The target was the abortive phage infection protein from Clostridia.

Target sequence: MDNYEKIIDKNNGIIYAHKLEDYRMNRHNLNSLVEKKLLKRIAHGIYAKPDKNINEFWLMGEKYKNGIYSHNTASYFYGMTDRTPLQLDMTFPSNNRIKNDLLNVHYIKKEFHDVGLTELKLDDGFVIRIYNVERTICDIIRDRNKIDLQIFNTAINEYMKRKDKNLILLSEYATKFKIEKILAQYMEVLG

Starting binder sequence: MSERIRSVVQLFALLYINKGQNGADYLRREILRYLRERLSPEDRAEAIEFMKSYGFSDSFFEE

This is the structural model for those sequences.
């Protein structure tokens, strides 16, 4: 219980400065561990064990708490594209202004921002905020003019192959986002 | 009919139902075109019976 190493390991090797009391730590303890190189600062308010390999997808989500992985980046995580994204697709509420060369930034009205929000645990234990598969398909269809045609077609085709696809949910999202006609047209060609 | 075709037919039915009769003319036209142009006569007959299980009437399928 008094072993800070066990607390850190339970939290995937990460310490948040705003949660120090939850760890039975204070700022002096944190500063001492950093000075002794037993922790390193990886971002504002975020510290890690010095040998912890940091997942860049997780870290970007920590930097942008309102961002949700979407579009081709979400498709990549779901195995619906064979192309690694050059920029990370994240969707933000439309009242946000995000400027980061590593991001392909998307905006949506706040009332739709949480639709289909879920979490994905990565192989290294980090958790990211991401849209579920059905919302991902809806975003790809909505923004089809910005997406390479082969990448778009692959995502739709791979979705239709999924055993876990939820067509009821997809149809509900299609109505909510008013994309029924476009979705129907692509399903007919690809089906 | 294949699992792929069944999924497409199911999705068409659900899209139409969610939209309702008002404003759904384009969905009906797309469904009828798919049934006519992309399916064998055997698959078309099976798809129609499948859609009737969702409450679609014979008049829906009349051109």
């Amino acid at each position: 219980m008094d072993n800070y190493e066990k607390i850190i390991d339970k939290n995937n090797g990460i310490i948040y400065a705003h949660k120090l009391e939850d760890y039975r730590m204070n700022r002096h303890n944190l500063n001492s561990l950093v000075e002794k190189k037993l922790l390193k600062r990886i971002a504002h308010g975020i510290y890690a064990k010095p040998d912890k390999n940091i997942n860049e997808f997780w870290l970007m989500g920590e930097k942008y708490k309102n961002g949700i992985y979407s579009h081709n980046t979400a498709s990549y995580f779901y195995g619906m594209t064979d192309r690694t994204p050059l920029q990370l697709d994240m969707t933000f509420p439309s009242n946000n202004r995000i400027k980061n060369d590593l991001l392909n930034v998307h905006y949506i009205k706040k009332e739709f921002h949480d639709v289909g929000l879920t979490e994905l645990k990565l192989d290294d234990g980090f958790v990211i905020r991401i849209y579920n598969v059905e919302r991902t398909i809806c975003d790809i269809i909505r923004d089809r003019n910005k997406i390479d045609l082969q990448i778009f077609n692959t995502a739709i085709n791979e979705y239709m192959k999924r055993k876990d696809k939820n067509l009821i949910l997809l149809s509900e999202y299609a109505t909510k986002f008013k994309i029924e006609k476009i979705l129907a047209q692509y399903m007919e060609v690809l089906g | 009919m294949s699992e792929r075709i069944r999924s497409v037919v199911q999705l068409f039915a659900l899209l139409y139902i969610n939209k309702g009769q008002n404003g759904a003319d384009y969905l009906r036209r797309e469904i009828l075109r798919y049934l006519r142009e992309r399916l064998s006569p055997e698959d078309r007959a099976e798809a129609i019976e499948f859609m009737k299980s969702y409450g679609f009437s014979d008049s829906f399928f009349e051109e």

All structures and binding effects described here were computed rather than measured, so however plausible, they remain predictions.

The first variant carried V8E, in helix 1 of the binder, where valine had only grazed the target's M160, M187 and G191. It scored far below the starting sequence, which remained the working design. The variant could not be placed on the target with confidence, so its contacts were unknown. A charged carboxylate was probably a poor match for two methionines, which offer little to replace the water it would have to shed.

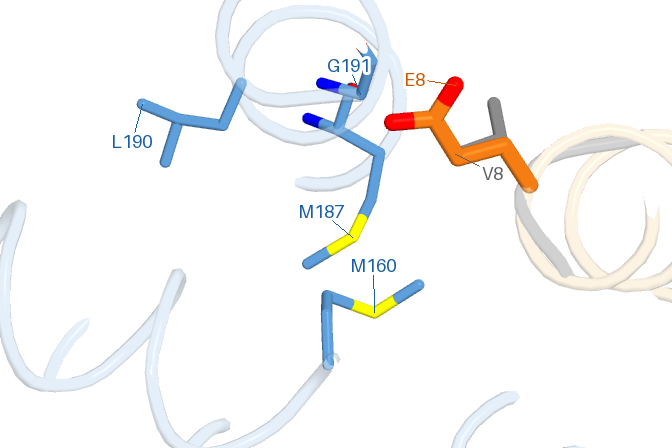
V8E laid onto the earlier design's pose, with the old side chain in gray, the new one in orange and target residues M160, M187, L190 and G191 in blue. Here and below, any dashes link polar atoms that lie close in one sampled model; some don't hold up in repeat predictions, and the text doesn't count them.

S7L changed the neighbouring helix 1 serine, which lay in faint contact with the target's M160, K165 and L167. The change was predicted to be deleterious and was dropped. Leucine rested against M160 and K165, so the contacts alone did not explain the result. One possibility was that a branched, wholly nonpolar side chain fitted awkwardly beside the charged K165.

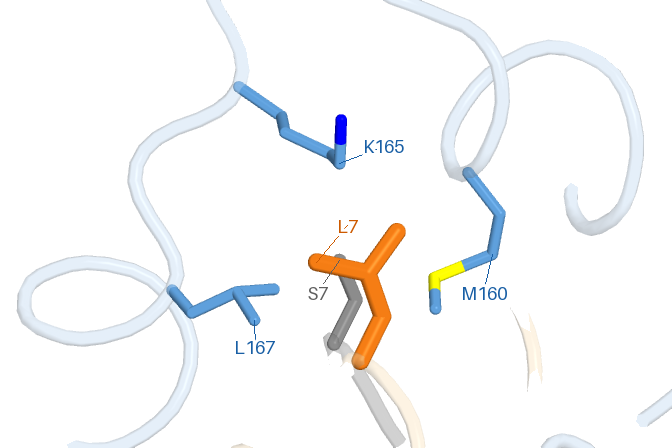
S7L with target residues M160, K165 and L167.

Further along helix 1, L14M replaced a leucine that sat against the target's L167 and I168. This variant underperformed the working design in silico, and no reliable binding arrangement emerged. Methionine is also hydrophobic, but it is unbranched and more flexible, so it may have fitted this aliphatic patch less snugly.

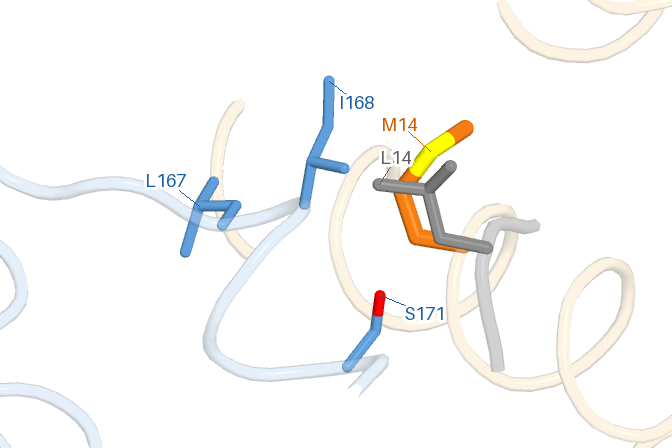
L14M with target residues L167, I168 and S171.

R4Q altered an arginine near the start of helix 1 that leaned on the target's M160 and formed hydrogen bonds to its N157 and the backbone of its L190. The change was expected to hurt binding badly. The modelled complex was too uncertain to read for contacts. Glutamine, shorter and uncharged, probably could not match the reach and hydrogen bonding of arginine near the target's C-terminus.

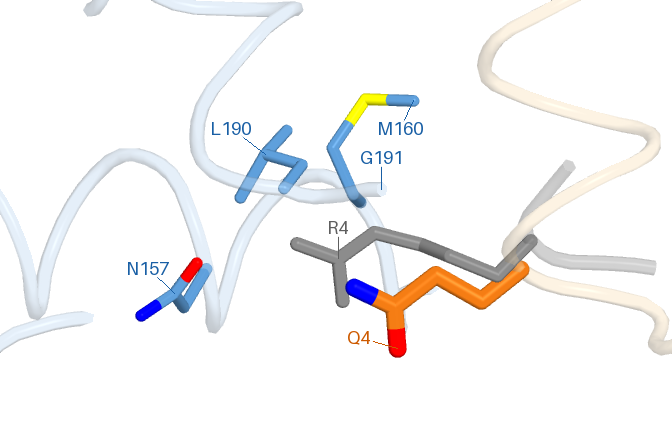
R4Q with target residues N157, M160, L190 and G191.

N18G removed a helix 1 side chain that hydrogen-bonded to both the hydroxyl and the backbone of the target's S171. The variant scored below the working design. Glycine merely brushed the target's T175, and the salt bridge from binder K19 to target E180 disappeared as well. These polar losses were a likely cause, perhaps compounded by glycine's tendency to loosen a helix.

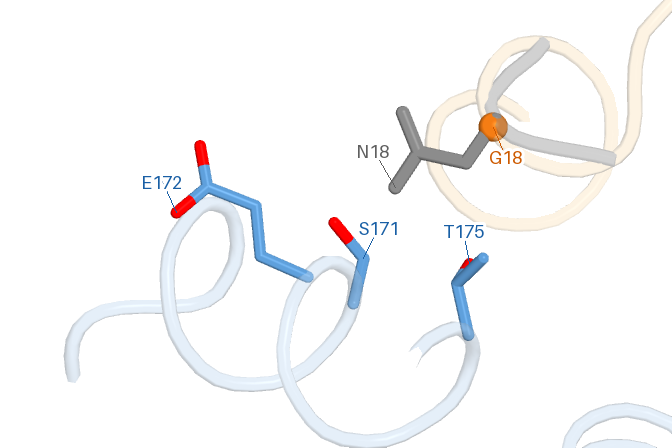
N18G with target residues S171, E172 and T175.

Q10S shortened a helix 1 glutamine that lay against the target's L167. The change was predicted to be damaging. Serine hardly reached L167, while binder L11 picked up a contact with that residue and lost one with the target's L183. The methylene groups of glutamine had probably provided a nonpolar cover for L167 that serine was too small to supply.

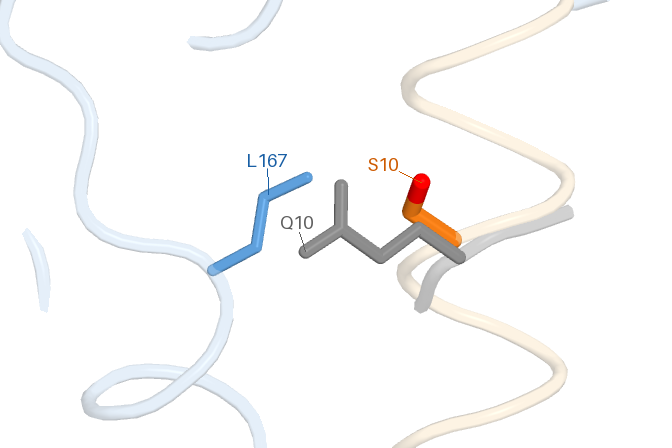
Q10S beside target residue L167.

In helix 2 of the binder, Y34H replaced a tyrosine that rested on the target's E188. In silico, it underperformed the working design. Its position on the target was uncertain, leaving no new contacts to interpret. The smaller, more polar imidazole ring may have covered less of the glutamate side chain than tyrosine had.

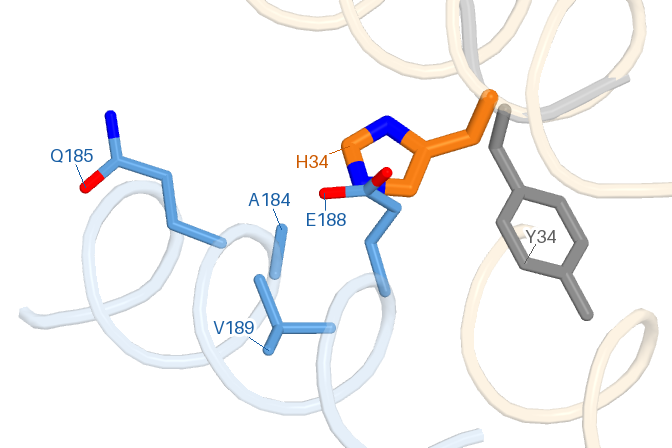
Y34H laid onto the earlier design's pose, with target residues A184, Q185, E188 and V189.

Y26H made the same exchange at another helix 2 tyrosine, this one lying against the target's K181. The change was expected to hurt, and the prediction gave no dependable placement. Lysine has a long hydrocarbon stem that a tyrosine ring can lie along, and histidine plausibly offered it a poorer surface.

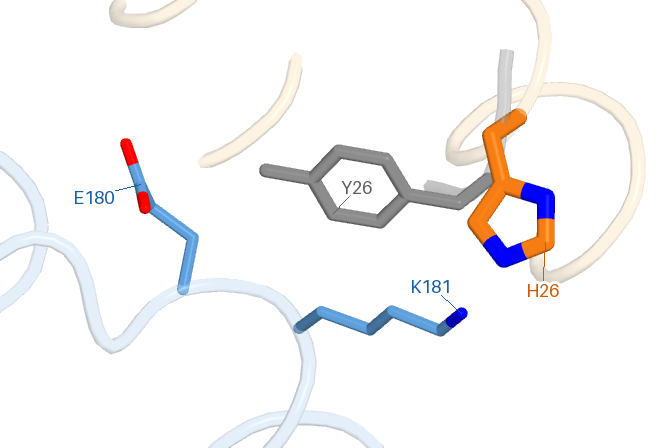
Y26H with target residues E180 and K181.

N18K put a long, positively charged side chain in place of the helix 1 asparagine that hydrogen-bonded to the target's S171. It was predicted to be deleterious, with no trustworthy model of the complex. Taken with N18G, this suggested that the site suited a compact amide, able both to donate and to accept hydrogen bonds at short range.

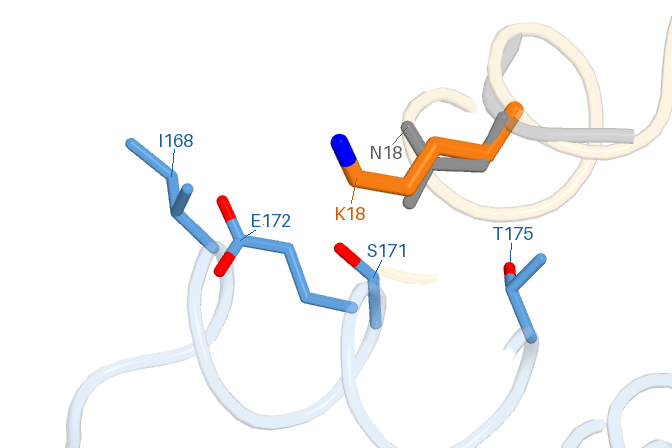
N18K with target residues I168, S171, E172 and T175.

F12V exchanged a helix 1 phenylalanine, which covered the target's A184, for valine. This variant scored below the working design, and how it would sit on the target was unresolved. Alanine protrudes little from a helix, so a large side chain may have been needed to reach it. Valine's branching close to the backbone is also less favorable in a helix.

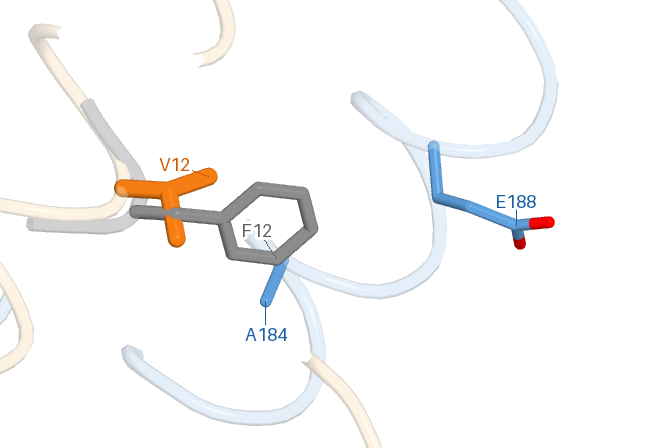
F12V laid onto the earlier design's pose, with target residues A184 and E188.

F12Y added a hydroxyl to the same ring over the target's A184. The variant outperformed the working design in silico and took its place. Tyrosine kept the A184 contact and formed a hydrogen bond to the target's E188. Elsewhere, binder R4 gained a hydrogen bond to the backbone of target M187, binder E30 came against target K181, and binder L15 lost touch with target L183. The likely advantage was that the ring preserved the nonpolar contact while its hydroxyl reached a nearby carboxylate.

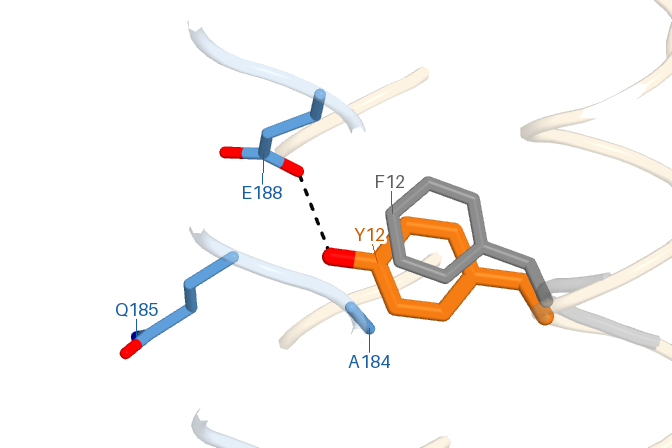
F12Y with target residues A184, Q185 and E188.

With Y12 carried forward, L15E changed a helix 1 leucine that nestled against the target's S171 and E180. It was predicted to be severely damaging. No contacts could be assigned with confidence. Glutamate would have brought a negative charge close to E180 while taking away hydrophobic surface, and either could have contributed.

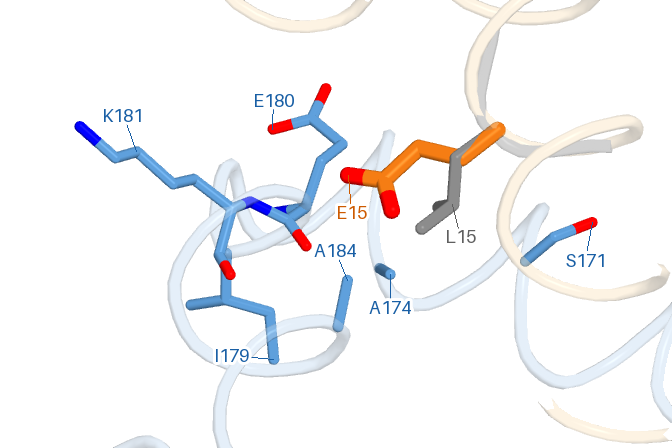
L15E laid onto the earlier design's pose, with target residues S171, A174, I179, E180, K181 and A184.

L15H placed histidine at the same position, where leucine met the target's S171 and E180. The variant scored far below the working design and also lacked a well-defined binding mode. Because histidine is mostly uncharged, repulsion alone was unlikely to account for both results. The site more probably depended on the shape and nonpolar character of leucine.

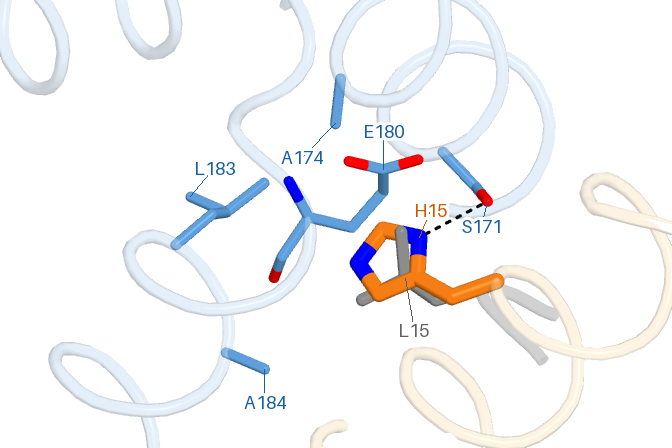
L15H with target residues S171, A174, E180, L183 and A184.

Q10N kept the amide of the helix 1 glutamine next to the target's L167 but shortened its side chain by one methylene. The change was expected to hurt greatly, and the binder could not be positioned reliably. As with Q10S, lost reach toward L167 was a plausible cause, although there were no contacts to show why the penalty was so large.

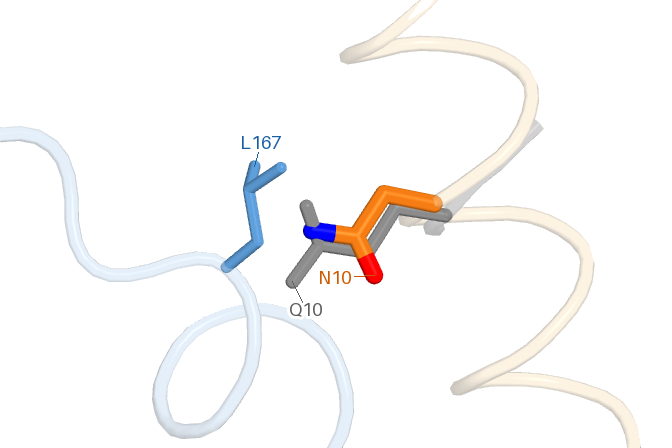
Q10N beside target residue L167.

S7N introduced an amide at the helix 1 serine that skimmed the target's M160, K165 and L167. The change was predicted to be beneficial and joined F12Y in the working design. Asparagine settled against M160 and L167. Binder R4 also rearranged, gaining hydrogen bonds to the target backbone at E188 and G191 while giving up those to N157 and the M187 backbone, along with its contact with M160. Given the result for S7L, a modestly larger side chain that stayed polar seemed to suit this spot, though the shift of R4 may also have mattered.

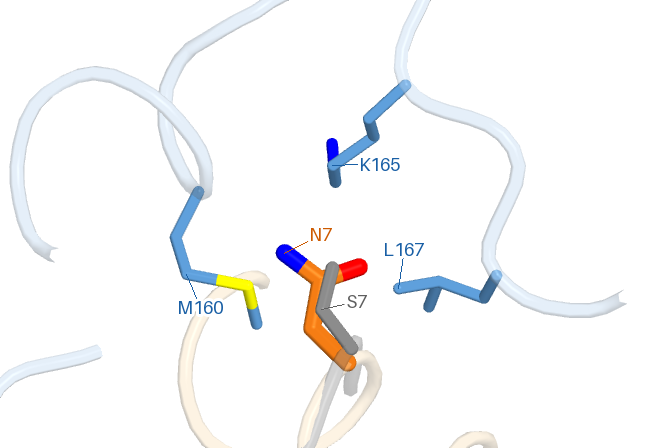
S7N with target residues M160, K165 and L167.

L11F enlarged a helix 1 leucine that, in the working design, contacted the target's S171, L183 and M187. This variant scored above the working design, and the change was kept. Phenylalanine retained those partners and also reached the target's L170 and A184. Binder E3 gained a salt bridge with target K165 and binder V8 closed in on target M187, while binder R4 lost its hydrogen bond to target G191. The broader ring probably filled the largely hydrophobic groove between the target's helices more completely.

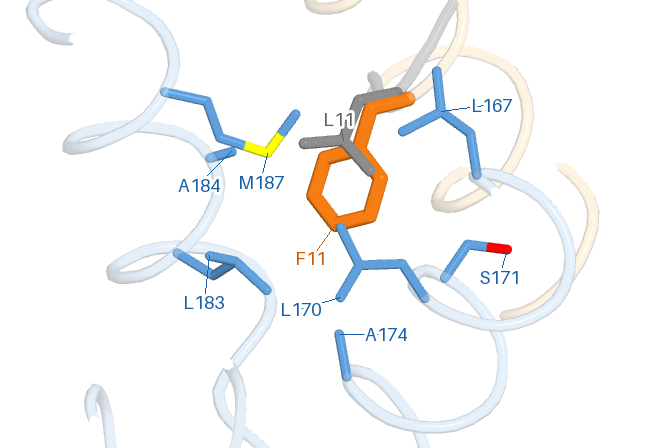
L11F with target residues L167, L170, S171, A174, L183, A184 and M187.

The best design overall combined F12Y, S7N and L11F. It far outperformed the starting binder in silico, and its interface was predicted with confidence.

Final binder sequence: MSERIRNVVQFYALLYINKGQNGADYLRREILRYLRERLSPEDRAEAIEFMKSYGFSDSFFEE

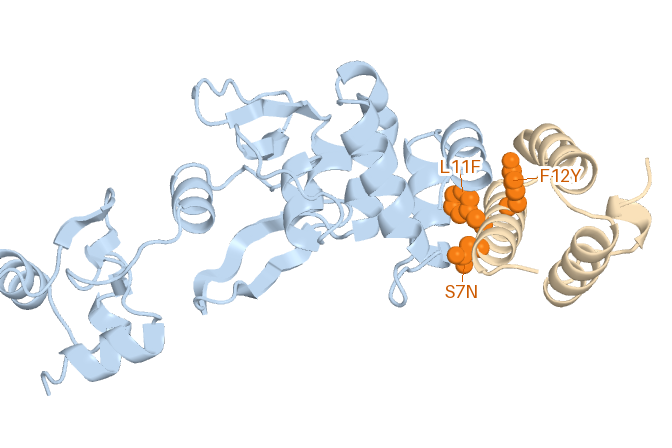
The whole final complex, with the target in pale blue, the binder in pale orange and the side chains changed by S7N, L11F and F12Y as orange spheres.

Taken together, the predictions favored a binder whose first helix laid a hydrophobic face along the target's C-terminal helices. At its centre they favored phenylalanine at binder position 11, against the target's L170, S171, L183, A184 and M187. Around it they favored aliphatic side chains: V8 by target M187, L14 on target L167 and I168, and L15 by target S171 and E180. Position 12 was best served by tyrosine, whose ring covered target A184 and whose hydroxyl bonded to target E188.

Beside that face, the predictions favored polar side chains of particular lengths. These were a long arginine at position 4 to reach the target's C-terminal backbone, asparagine at 7 among target M160, K165 and L167, glutamine at 10 over target L167, and asparagine at 18 to bond with target S171. In helix 2, tyrosine was preferred to histidine at positions 26 and 34, against target K181 and E188 respectively. The final model also paired binder E3 with target K165, binder K19 with target E180, binder E30 with target K181, and binder R33 and R38 with target E188, although none of these binder residues was varied.

The changes most clearly to avoid, by these predictions, were glutamate at binder position 8, a charged or polar residue at 15, glutamine in place of R4 and asparagine in place of Q10. Smaller side chains at 10, 12, 26 and 34 were disfavored wherever tried, as were glycine or lysine at 18, methionine at 14 and leucine at 7. Added bulk was predicted to be advantageous where it kept a residue's existing character and brought it closer to neighbouring target residues.